# Designing a minibinder against a Malikia HPF/RaiA family protein

The target is an HPF/RaiA family ribosome-associated protein from Malikia.

Target sequence: MNVLIESSRSGEPQAWRQQVEQRVRSVLHRLQGQVQQARVSLRDINGPKGGVDKQCQIMLTTAGYGQLVIVSKAEDAQGALNQALQRATHSLARLWQRKRRPARQASLA

Starting binder: QPLNPFEFYFDLIFAVYAWEARQLFQELKAAGRAEEARRLAREFRRAIRRIRRKFQRRARRGGDFLSEEDEDELEEEVSRAFREYKRRVRRILQ

The predicted pose of the binder on its target:
């Protein structure tokens, strides 16, 4: 599984990128045979409240489900990442189980 | 290939919660509350184990796969158990 970490925030330490990558690999470990690439993007955005919100986008390139795109926002980068990862793992888990159900489903289109 | 479809499903659902629970545990330890951290972690793990066993039995009746209704119920029960754990940690750290 290829993991790419992208950030529009300047000056992010290499250690931070490594921690995010390690977390993504740990969370998606069970699906590494089906997830070909996980692209994680973090951006600063201006919210209507006048504060800076963080946006996390996770794009998963999968062998059997095409691409999944998850976007989450929070007041800090860790919160945006956590929410995005949680949504991504739940979506993958449901897709994985539904695709692996026995062939009875092949007749349902 | 996964050996047990239900265990694969559960591990994926729980992965982020497991990481967040570890962070909350470390926060309690850093605040000097290690005994409370261990107690709350044991209670959380016990609740998660009970949920896992409940839905594992249901999955066996469907060839090791959950119905869509059981997927929703499992996710809600795990979410609820985690929210309770987080609430208790937050109260101690207040």
């Amino acid at each position: 599984m290829n993991v790419l970490i992208e950030s529009s925030r300047s000056g992010e330490p290499q250690a931070w990128r490594q921690q995010v990558e390690q977390r993504v690999r740990s969370v998606l470990h069970r699906l590494q045979g089906q997830v070909q690439q996980a692209r994680v993007s973090l951006r600063d955005i201006n919210g209507p409240k006048g504060g800076v919100d963080k946006q996390c986008q996770i794009m998963l390139t999968t062998a059997g489900y095409g691409q999944l795109v998850i976007v989450s926002k929070a007041e800090d980068a860790q919160g945006a990442l956590n929410q995005a990862l949680q949504r991504a793992t739940h979506s993958l888990a449901r897709l994985w189980q539904r695709k692996r159900r026995p062939a009875r489903q092949a007749s349902l289109a | 290939q996964p050996l047990n479809p239900f265990e694969f499903y559960f591990d994926l659902i729980f992965a982020v919660y497991a990481w967040e629970a570890r962070q909350l545990f470390q926060e309690l330890k850093a605040a000097g509350r290690a005994e409370e951290a261990r107690r709350l972690a044991r209670e959380f793990r016990r609740a998660i184990r009970r949920i896992r066993r409940k839905f594992q039995r249901r999955a066996r009746r469907g060839g090791d796969f959950l119905s869509e209704e059981d997927e929703d119920e499992l996710e809600e029960e795990v979410s609820r158990a985690f929210r309770e754990y987080k609430r208790r940690v937050r109260r101690i750290l207040q």

All structures and binding effects here are computed predictions, and experiments might show something different.

## Phe65Gln + Glu68Arg

The binder's loop residue Phe65 rests against target Gln97, Arg100, Arg101 and Pro102, while its helix 3 residue Glu68 forms a salt bridge with target Arg98. How does binding shift, if at all, with Phe65Gln + Glu68Arg?

Predicted binding hardly shifts, so the starting design remains the incumbent, the best so far. Gln65 hydrogen-bonds to the target's Gln97 backbone and touches Arg101, while Arg68 sits near the like-charged Arg98. New contacts may offset the losses, or the salt bridge may matter little.

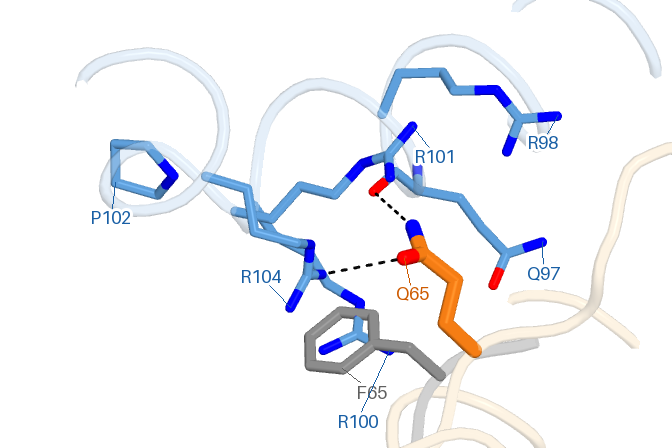
Phe65Gln near target Gln97, Arg100, Arg101 and Pro102, with the old side chain gray, the new one orange and target residues blue. The close-ups each come from a single predicted structure, whose polar contacts are dashed; the text counts only contacts that most of the models share.

## Phe8Leu + Leu12Val

On binder helix 1, Phe8 touches target Arg30 and Trp96, and Leu12 touches target Leu31 and Ala93. Is it true that Phe8Leu + Leu12Val would cost some binding?

It is true: predicted binding falls, and the incumbent stays. Leu8 keeps Trp96 but misses Arg30, while Val12 keeps both partners and adds target Thr89. Smaller side chains may pack less fully, though neither change is tested alone.

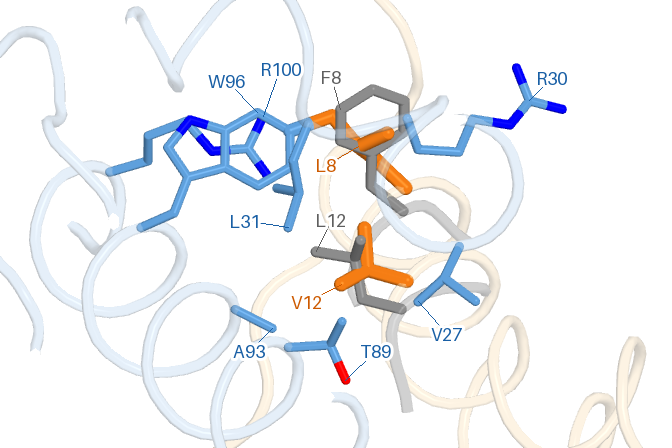
Phe8Leu + Leu12Val among target Arg30, Leu31, Thr89, Ala93 and Trp96.

## Asp11Pro + Glu71Lys

Binder Asp11, in helix 1, pairs with target Arg30. Binder Glu71, in helix 3, pairs with target Arg98 and Arg101 and hydrogen-bonds to Gln97. Is Asp11Pro + Glu71Lys expected to keep, gain or lose binding?

It is likely to lose a great deal, and is set aside. Pro11 still touches Arg30, and Lys71 lies against target Arg94 and Gln97, but their salt bridges are gone. Removing acids while adding a positive charge probably suits this arginine-rich surface poorly.

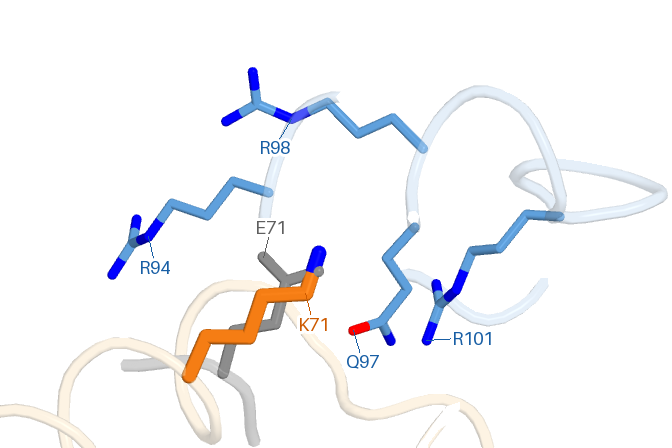
Glu71Lys beside target Arg94, Gln97, Arg98 and Arg101.

## Leu66Ala

Leu66, in the binder's loop, hydrogen-bonds through its backbone to target Gln97 and Arg101. Does binding shift with Leu66Ala?

There is no clear predicted shift, and the incumbent stays. Ala66 only grazes Arg101, while the backbone of binder helix 1 gains hydrogen bonds to target Gln86 and Thr89, perhaps compensating.

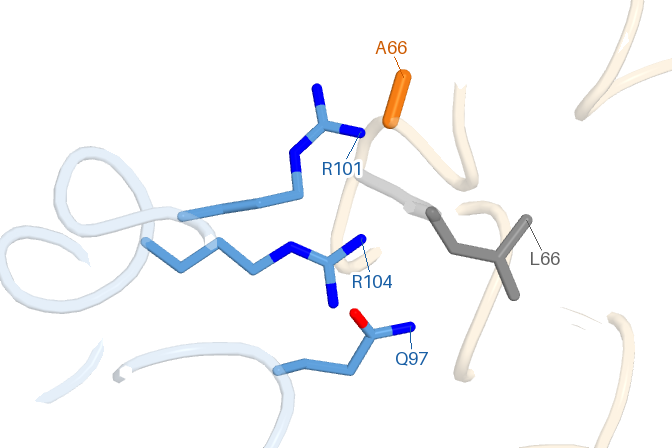
Leu66Ala near target Gln97, Arg101 and Arg104.

## Glu71Gln

Glu71Gln removes the charge from the binder residue that bonds with target Gln97, Arg98 and Arg101. This would cost some binding: true or false?

False; predicted binding is retained, though the incumbent stands. Gln71 keeps the Gln97 hydrogen bond and leans on target Arg94. The salt bridges at this position therefore appear dispensable.

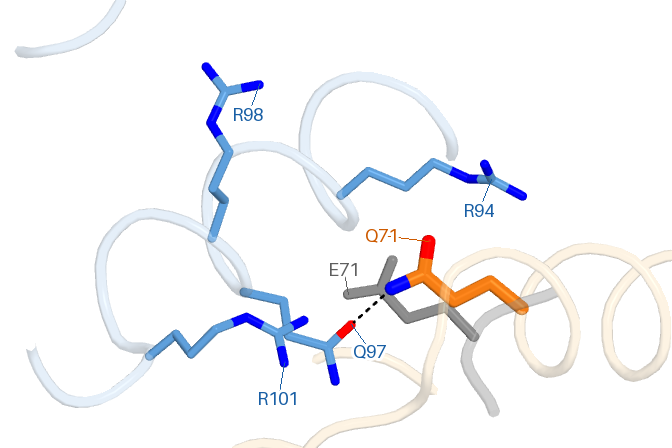
Glu71Gln among target Arg94, Gln97, Arg98 and Arg101.

## Leu12Val + Gln23Glu

In binder helix 1, Leu12 meets target Leu31 and Ala93, while Gln23 has no lasting target partner. Should Leu12Val + Gln23Glu keep, gain or lose binding?

This candidate is predicted to gain binding and becomes the incumbent. Val12 adds target Arg30 and Thr89 to its contacts. Glu23 forms a salt bridge with target Arg23 and a hydrogen bond with Gln78, and binder Trp19 and Glu20 also gain contacts. The new charge pair is a plausible reason, but the two changes cannot be credited separately.

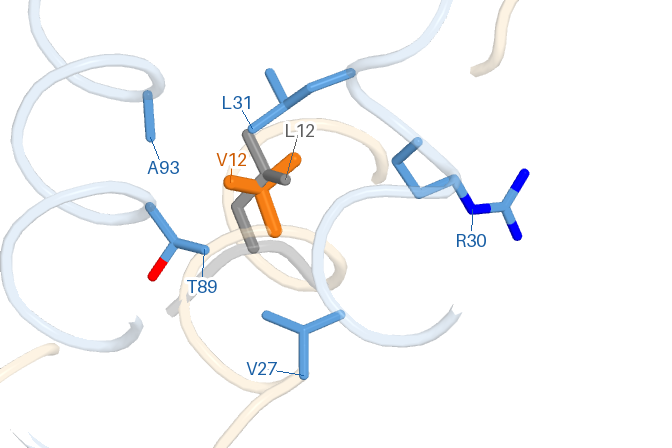
Leu12Val facing target Val27, Arg30, Leu31, Thr89 and Ala93.

## Tyr9Gly

Tyr9, on binder helix 1, lies against target Ala93, Arg94 and Gln97. Which way, if any, does binding move with Tyr9Gly?

It moves downward in the prediction, and Tyr9 stays. Glycine only brushes Gln97, and binder Ile13 loses target His90. Removing the ring probably leaves this stretch of target helix poorly covered.

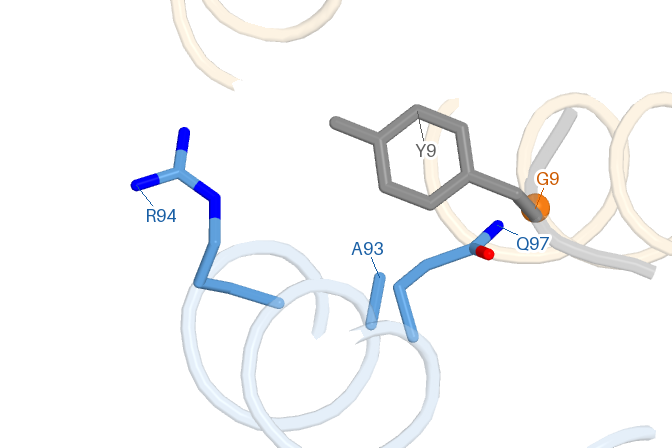
Tyr9Gly opposite target Ala93, Arg94 and Gln97.

## Tyr9Gln

Tyr9Gln puts a flexible polar side chain where the binder's ring meets target Ala93, Arg94 and Gln97. Is it true that binding would suffer?

Yes, the predicted loss is large, and the candidate is dropped. Gln9 hydrogen-bonds to Gln97, which apparently cannot replace the ring's packing. The contacts do not explain why it fares worse than glycine.

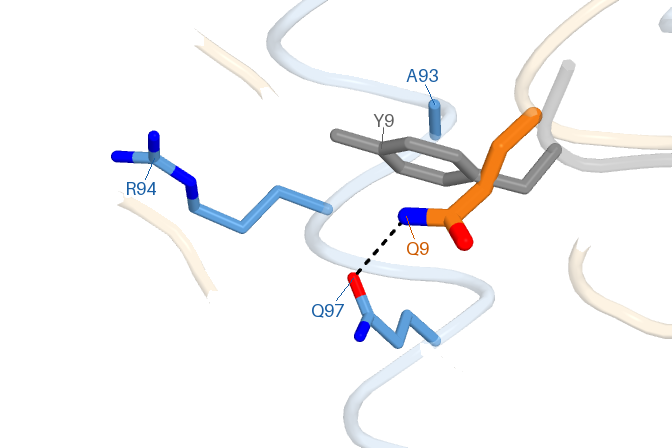
Tyr9Gln beside target Ala93, Arg94 and Gln97.

## Val12His + Ala15Trp

Along binder helix 1, Val12 touches target Arg30, Leu31, Thr89 and Ala93, and Ala15 touches target Val27. Is binding likely to hold, rise or fall with Val12His + Ala15Trp?

It is expected to fall sharply, so neither change is kept. His12 retains only Leu31. Trp15 spreads over target Ser26, Val27 and Arg30, with hydrogen bonds to the target backbone, but binder Phe8 and Val16 lose contacts. The combined bulk may keep the helix from seating closely.

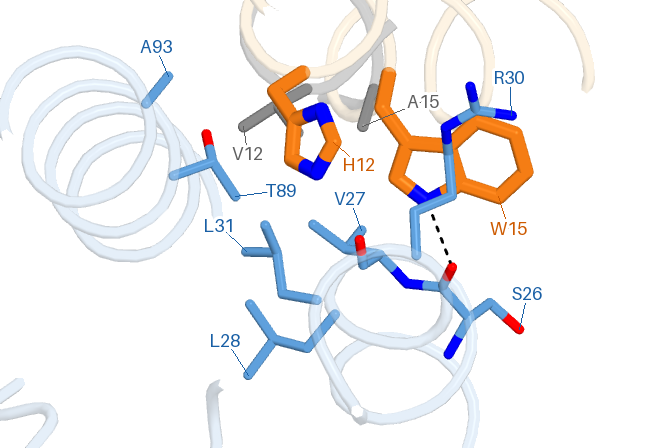
Val12His + Ala15Trp among target Ser26, Val27, Arg30, Leu31 and Thr89.

## Glu20Tyr

Glu20, in binder helix 1, rests on target Asn82. How does binding respond, if at all, to Glu20Tyr?

Predicted binding shifts downward, and Glu20 stays. Tyr20 still touches Asn82, but binder Val16 loses target Leu85, so the larger ring may disturb packing a helical turn away.

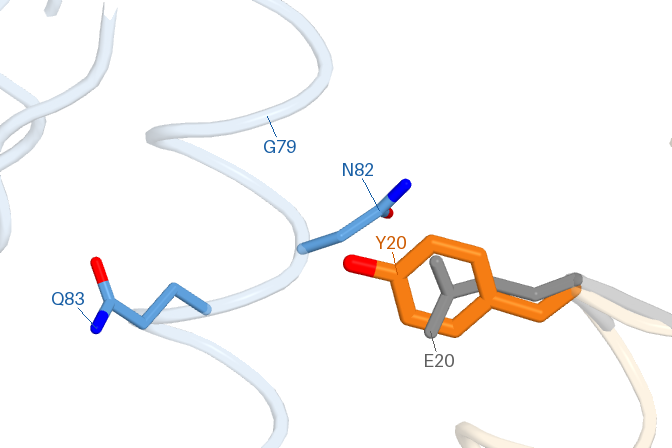
Glu20Tyr near target Gly79, Asn82 and Gln83.

## Ser67Thr

Ser67, in the binder's loop, makes only glancing contact with target Arg101. Is it true or false that Ser67Thr would cost binding?

False; modelled binding is about the same, and the incumbent remains. Thr67 has no consistent target contact, suggesting that this side chain contributes little.

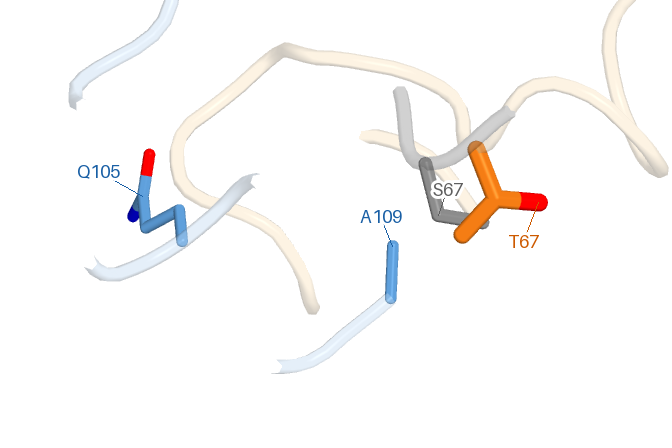
Ser67Thr with target Gln105 and Ala109.

## Tyr9Leu

Tyr9Leu offers target Ala93, Arg94 and Gln97 a branched hydrophobic side chain in place of the binder's ring. Would it keep, gain or lose binding?

It is predicted to lose binding and is set aside. Leu9 reaches only Gln97, and binder Ile13 loses target His90, as it does with glycine and glutamine. Tyrosine's broad, flat shape probably matters more than hydrophobicity alone.

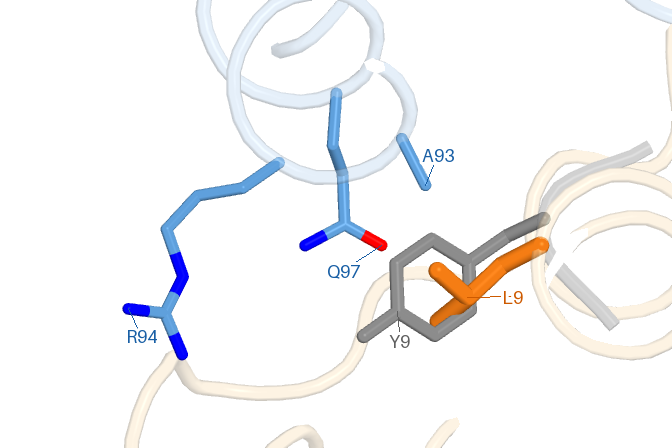
Tyr9Leu facing target Ala93, Arg94 and Gln97.

## Glu20Asp + Phe65Ile

Binder Glu20 touches target Asn82, and binder Phe65 covers target Gln97, Arg100, Arg101 and Pro102. Does Glu20Asp + Phe65Ile shift binding, and in which direction?

Computed binding shifts downward, leaving the incumbent in place. Asp20 gains a salt bridge to target Arg23 and a hydrogen bond to Asn82, but Ile65 misses Pro102, and binder Tyr17 loses its packing against target Gln86. Lost packing may outweigh the polar gains; either change could be responsible.

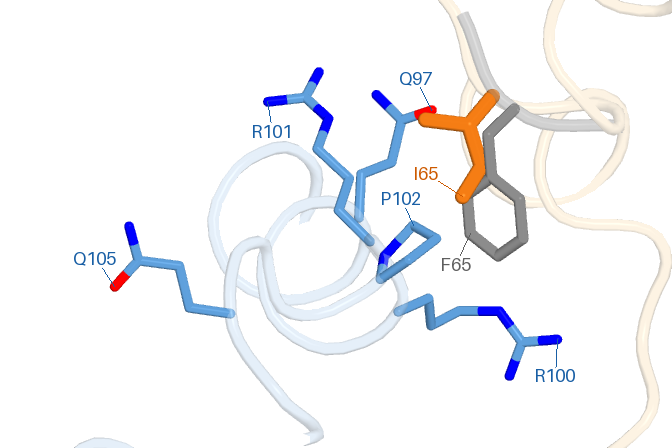
Phe65Ile beside target Gln97, Arg100, Arg101 and Pro102.

## Phe65Tyr

Phe65Tyr adds a hydroxyl to the binder ring that lies on target Gln97, Arg100, Arg101 and Pro102. It would cost some binding: true or false?

False; it gains predicted binding and becomes the incumbent. Tyr65 keeps all those partners and hydrogen-bonds to the Arg100 backbone, while binder Leu66 regains its backbone bond to Gln97. Adding a polar anchor without giving up ring packing probably explains the gain.

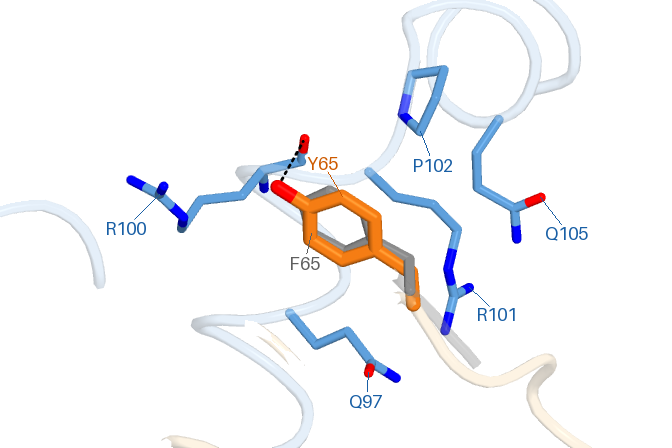
Phe65Tyr against target Gln97, Arg100, Arg101 and Pro102.

## Asp11Pro

Binder Asp11 both touches target Arg30 and forms a salt bridge with it. Is Asp11Pro alone expected to keep, gain or lose binding?

It is expected to lose binding, so Asp11 stays. Pro11 touches Arg30 but cannot pair with its charge, and may also strain the helix. This suggests that the change contributes to the larger loss with Asp11Pro + Glu71Lys, although the incumbent now differs.

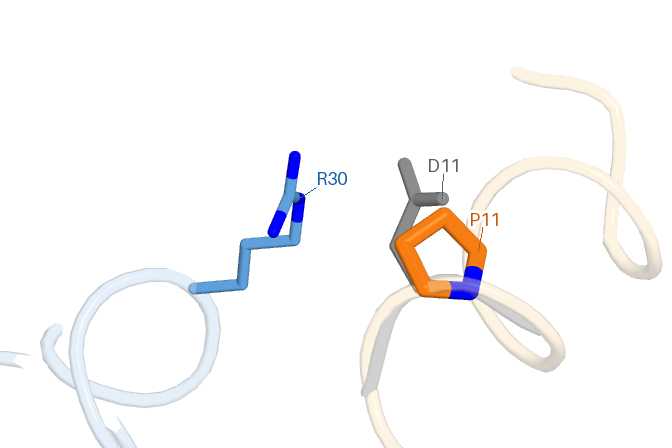
Asp11Pro next to target Arg30.

## Val16Leu

Val16, on binder helix 1, sits among target Val27, Asn82, Leu85 and Gln86. What shift in binding, if any, comes with Val16Leu?

Predicted binding drops steeply, and the candidate is discarded. Leu16 loses Leu85 while keeping the other partners. The longer side chain may fit poorly in a tight space, though the contacts alone hardly explain so large a drop.

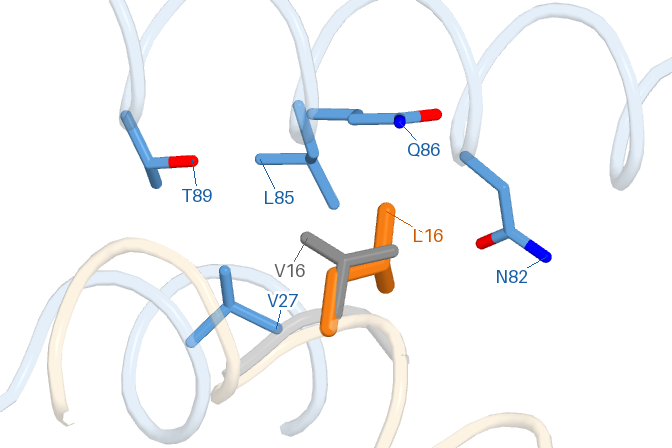
Val16Leu among target Val27, Asn82, Leu85, Gln86 and Thr89.

## Phe8Gly

Binder Phe8 now spans target Arg30, Leu31 and Trp96. Is it true that Phe8Gly would give up some binding?

It is true, and the predicted loss is large, so Phe8 remains. Gly8 scarcely reaches Trp96, and binder Pro5 loses that residue altogether. The ring probably anchors this end of helix 1, and glycine may also loosen the helix.

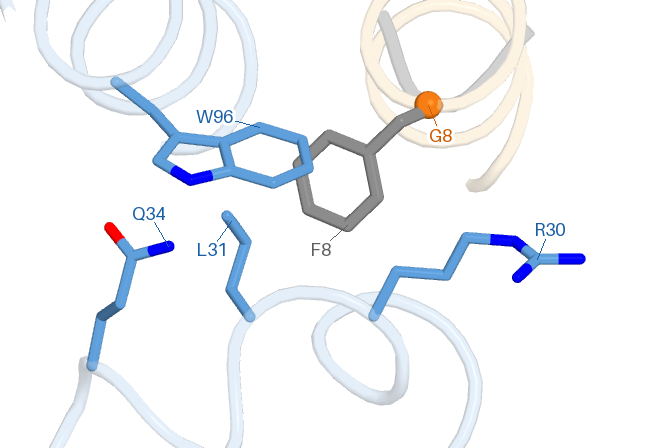
Phe8Gly near target Arg30, Leu31, Gln34 and Trp96.

## Val16Pro

Val16Pro places a cyclic residue where the binder meets target Val27, Asn82, Leu85 and Gln86. Should binding hold, rise or fall?

It is predicted to rise, and this candidate becomes the incumbent. Pro16 keeps Val27, Leu85 and Gln86 and trades Asn82 for target Thr89. Binder Ile13 picks up target Ala93, and binder Glu20 hydrogen-bonds to Gln86. Proline often disrupts helices, but here its compact ring may fit a space that leucine cannot.

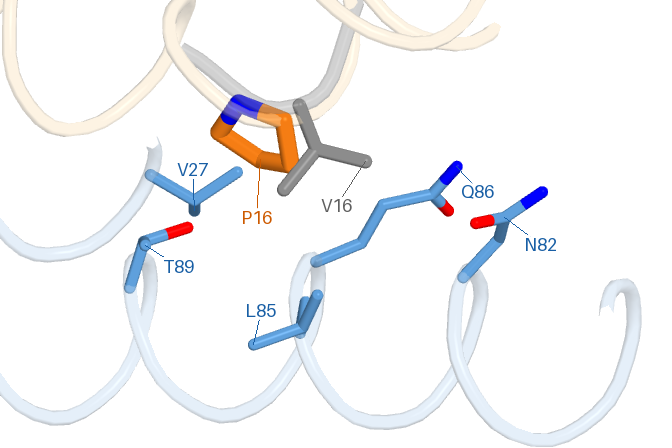
Val16Pro facing target Val27, Asn82, Leu85, Gln86 and Thr89.

## Trp19Val

Trp19, on binder helix 1, stretches across target Gln22, Arg23, Ser26 and Val27. How does binding shift, if at all, with Trp19Val?

It stays about level in the prediction, and the incumbent keeps Trp19. Val19 touches only Ser26 and Val27, while binder Glu75 regains a hydrogen bond to target His90. Tryptophan's extra reach seems to add little.

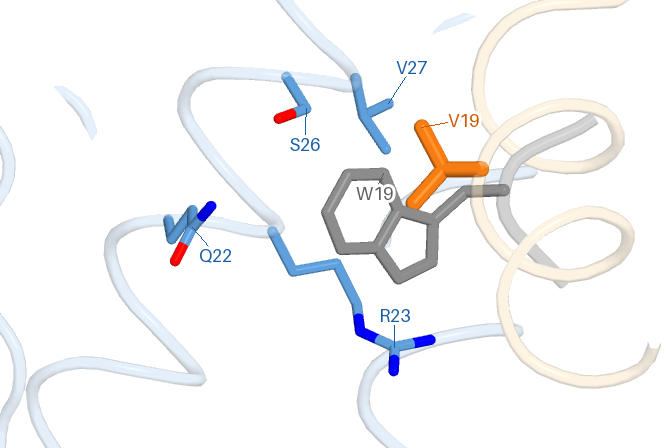
Trp19Val beside target Gln22, Arg23, Ser26 and Val27.

## Leu12Val + Val16Pro + Gln23Glu + Phe65Tyr

The best design carries these four changes. Its predicted binding is far better than the starting binder's, and its interface is modelled with confidence.

Final binder: QPLNPFEFYFDVIFAPYAWEARELFQELKAAGRAEEARRLAREFRRAIRRIRRKFQRRARRGGDYLSEEDEDELEEEVSRAFREYKRRVRRILQ

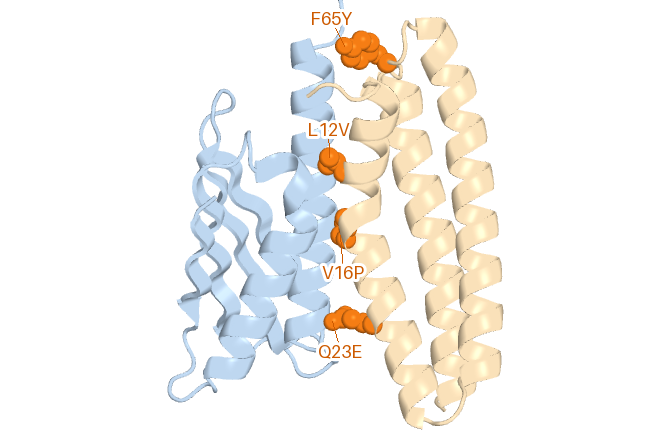
The final complex, with the target pale blue, the binder pale orange and side chains that differ from the start as orange spheres.

## What the predictions favor against this target

Binder helix 1 carries most of the interface. The predictions favor aromatic rings at Phe8, against target Arg30, Leu31 and Trp96, and at Tyr9, against target Ala93 and Gln97. They favor compact residues in the middle, where binder Val12, Ala15 and Pro16 meet the patch around target Val27, Leu31, Leu85 and Thr89.

Around this core, the favored design has acids at binder Asp11 and Glu23, facing target Arg30 and Arg23, and at binder Glu20, bonding with target Asn82 and Gln86. In the binder's loop, Tyr65 supplies both packing and a hydrogen bond to the target backbone. Binder positions 19, 66, 67 and 71 each tolerate at least one replacement.

The predictions argue against removing the binder's rings at 8 or 9, enlarging 12 and 15 together, or placing leucine at 16 or tyrosine at 20. Proline depends on its setting: it is favored at 16, where it preserves close packing, and disfavored at 11, where it removes a salt bridge.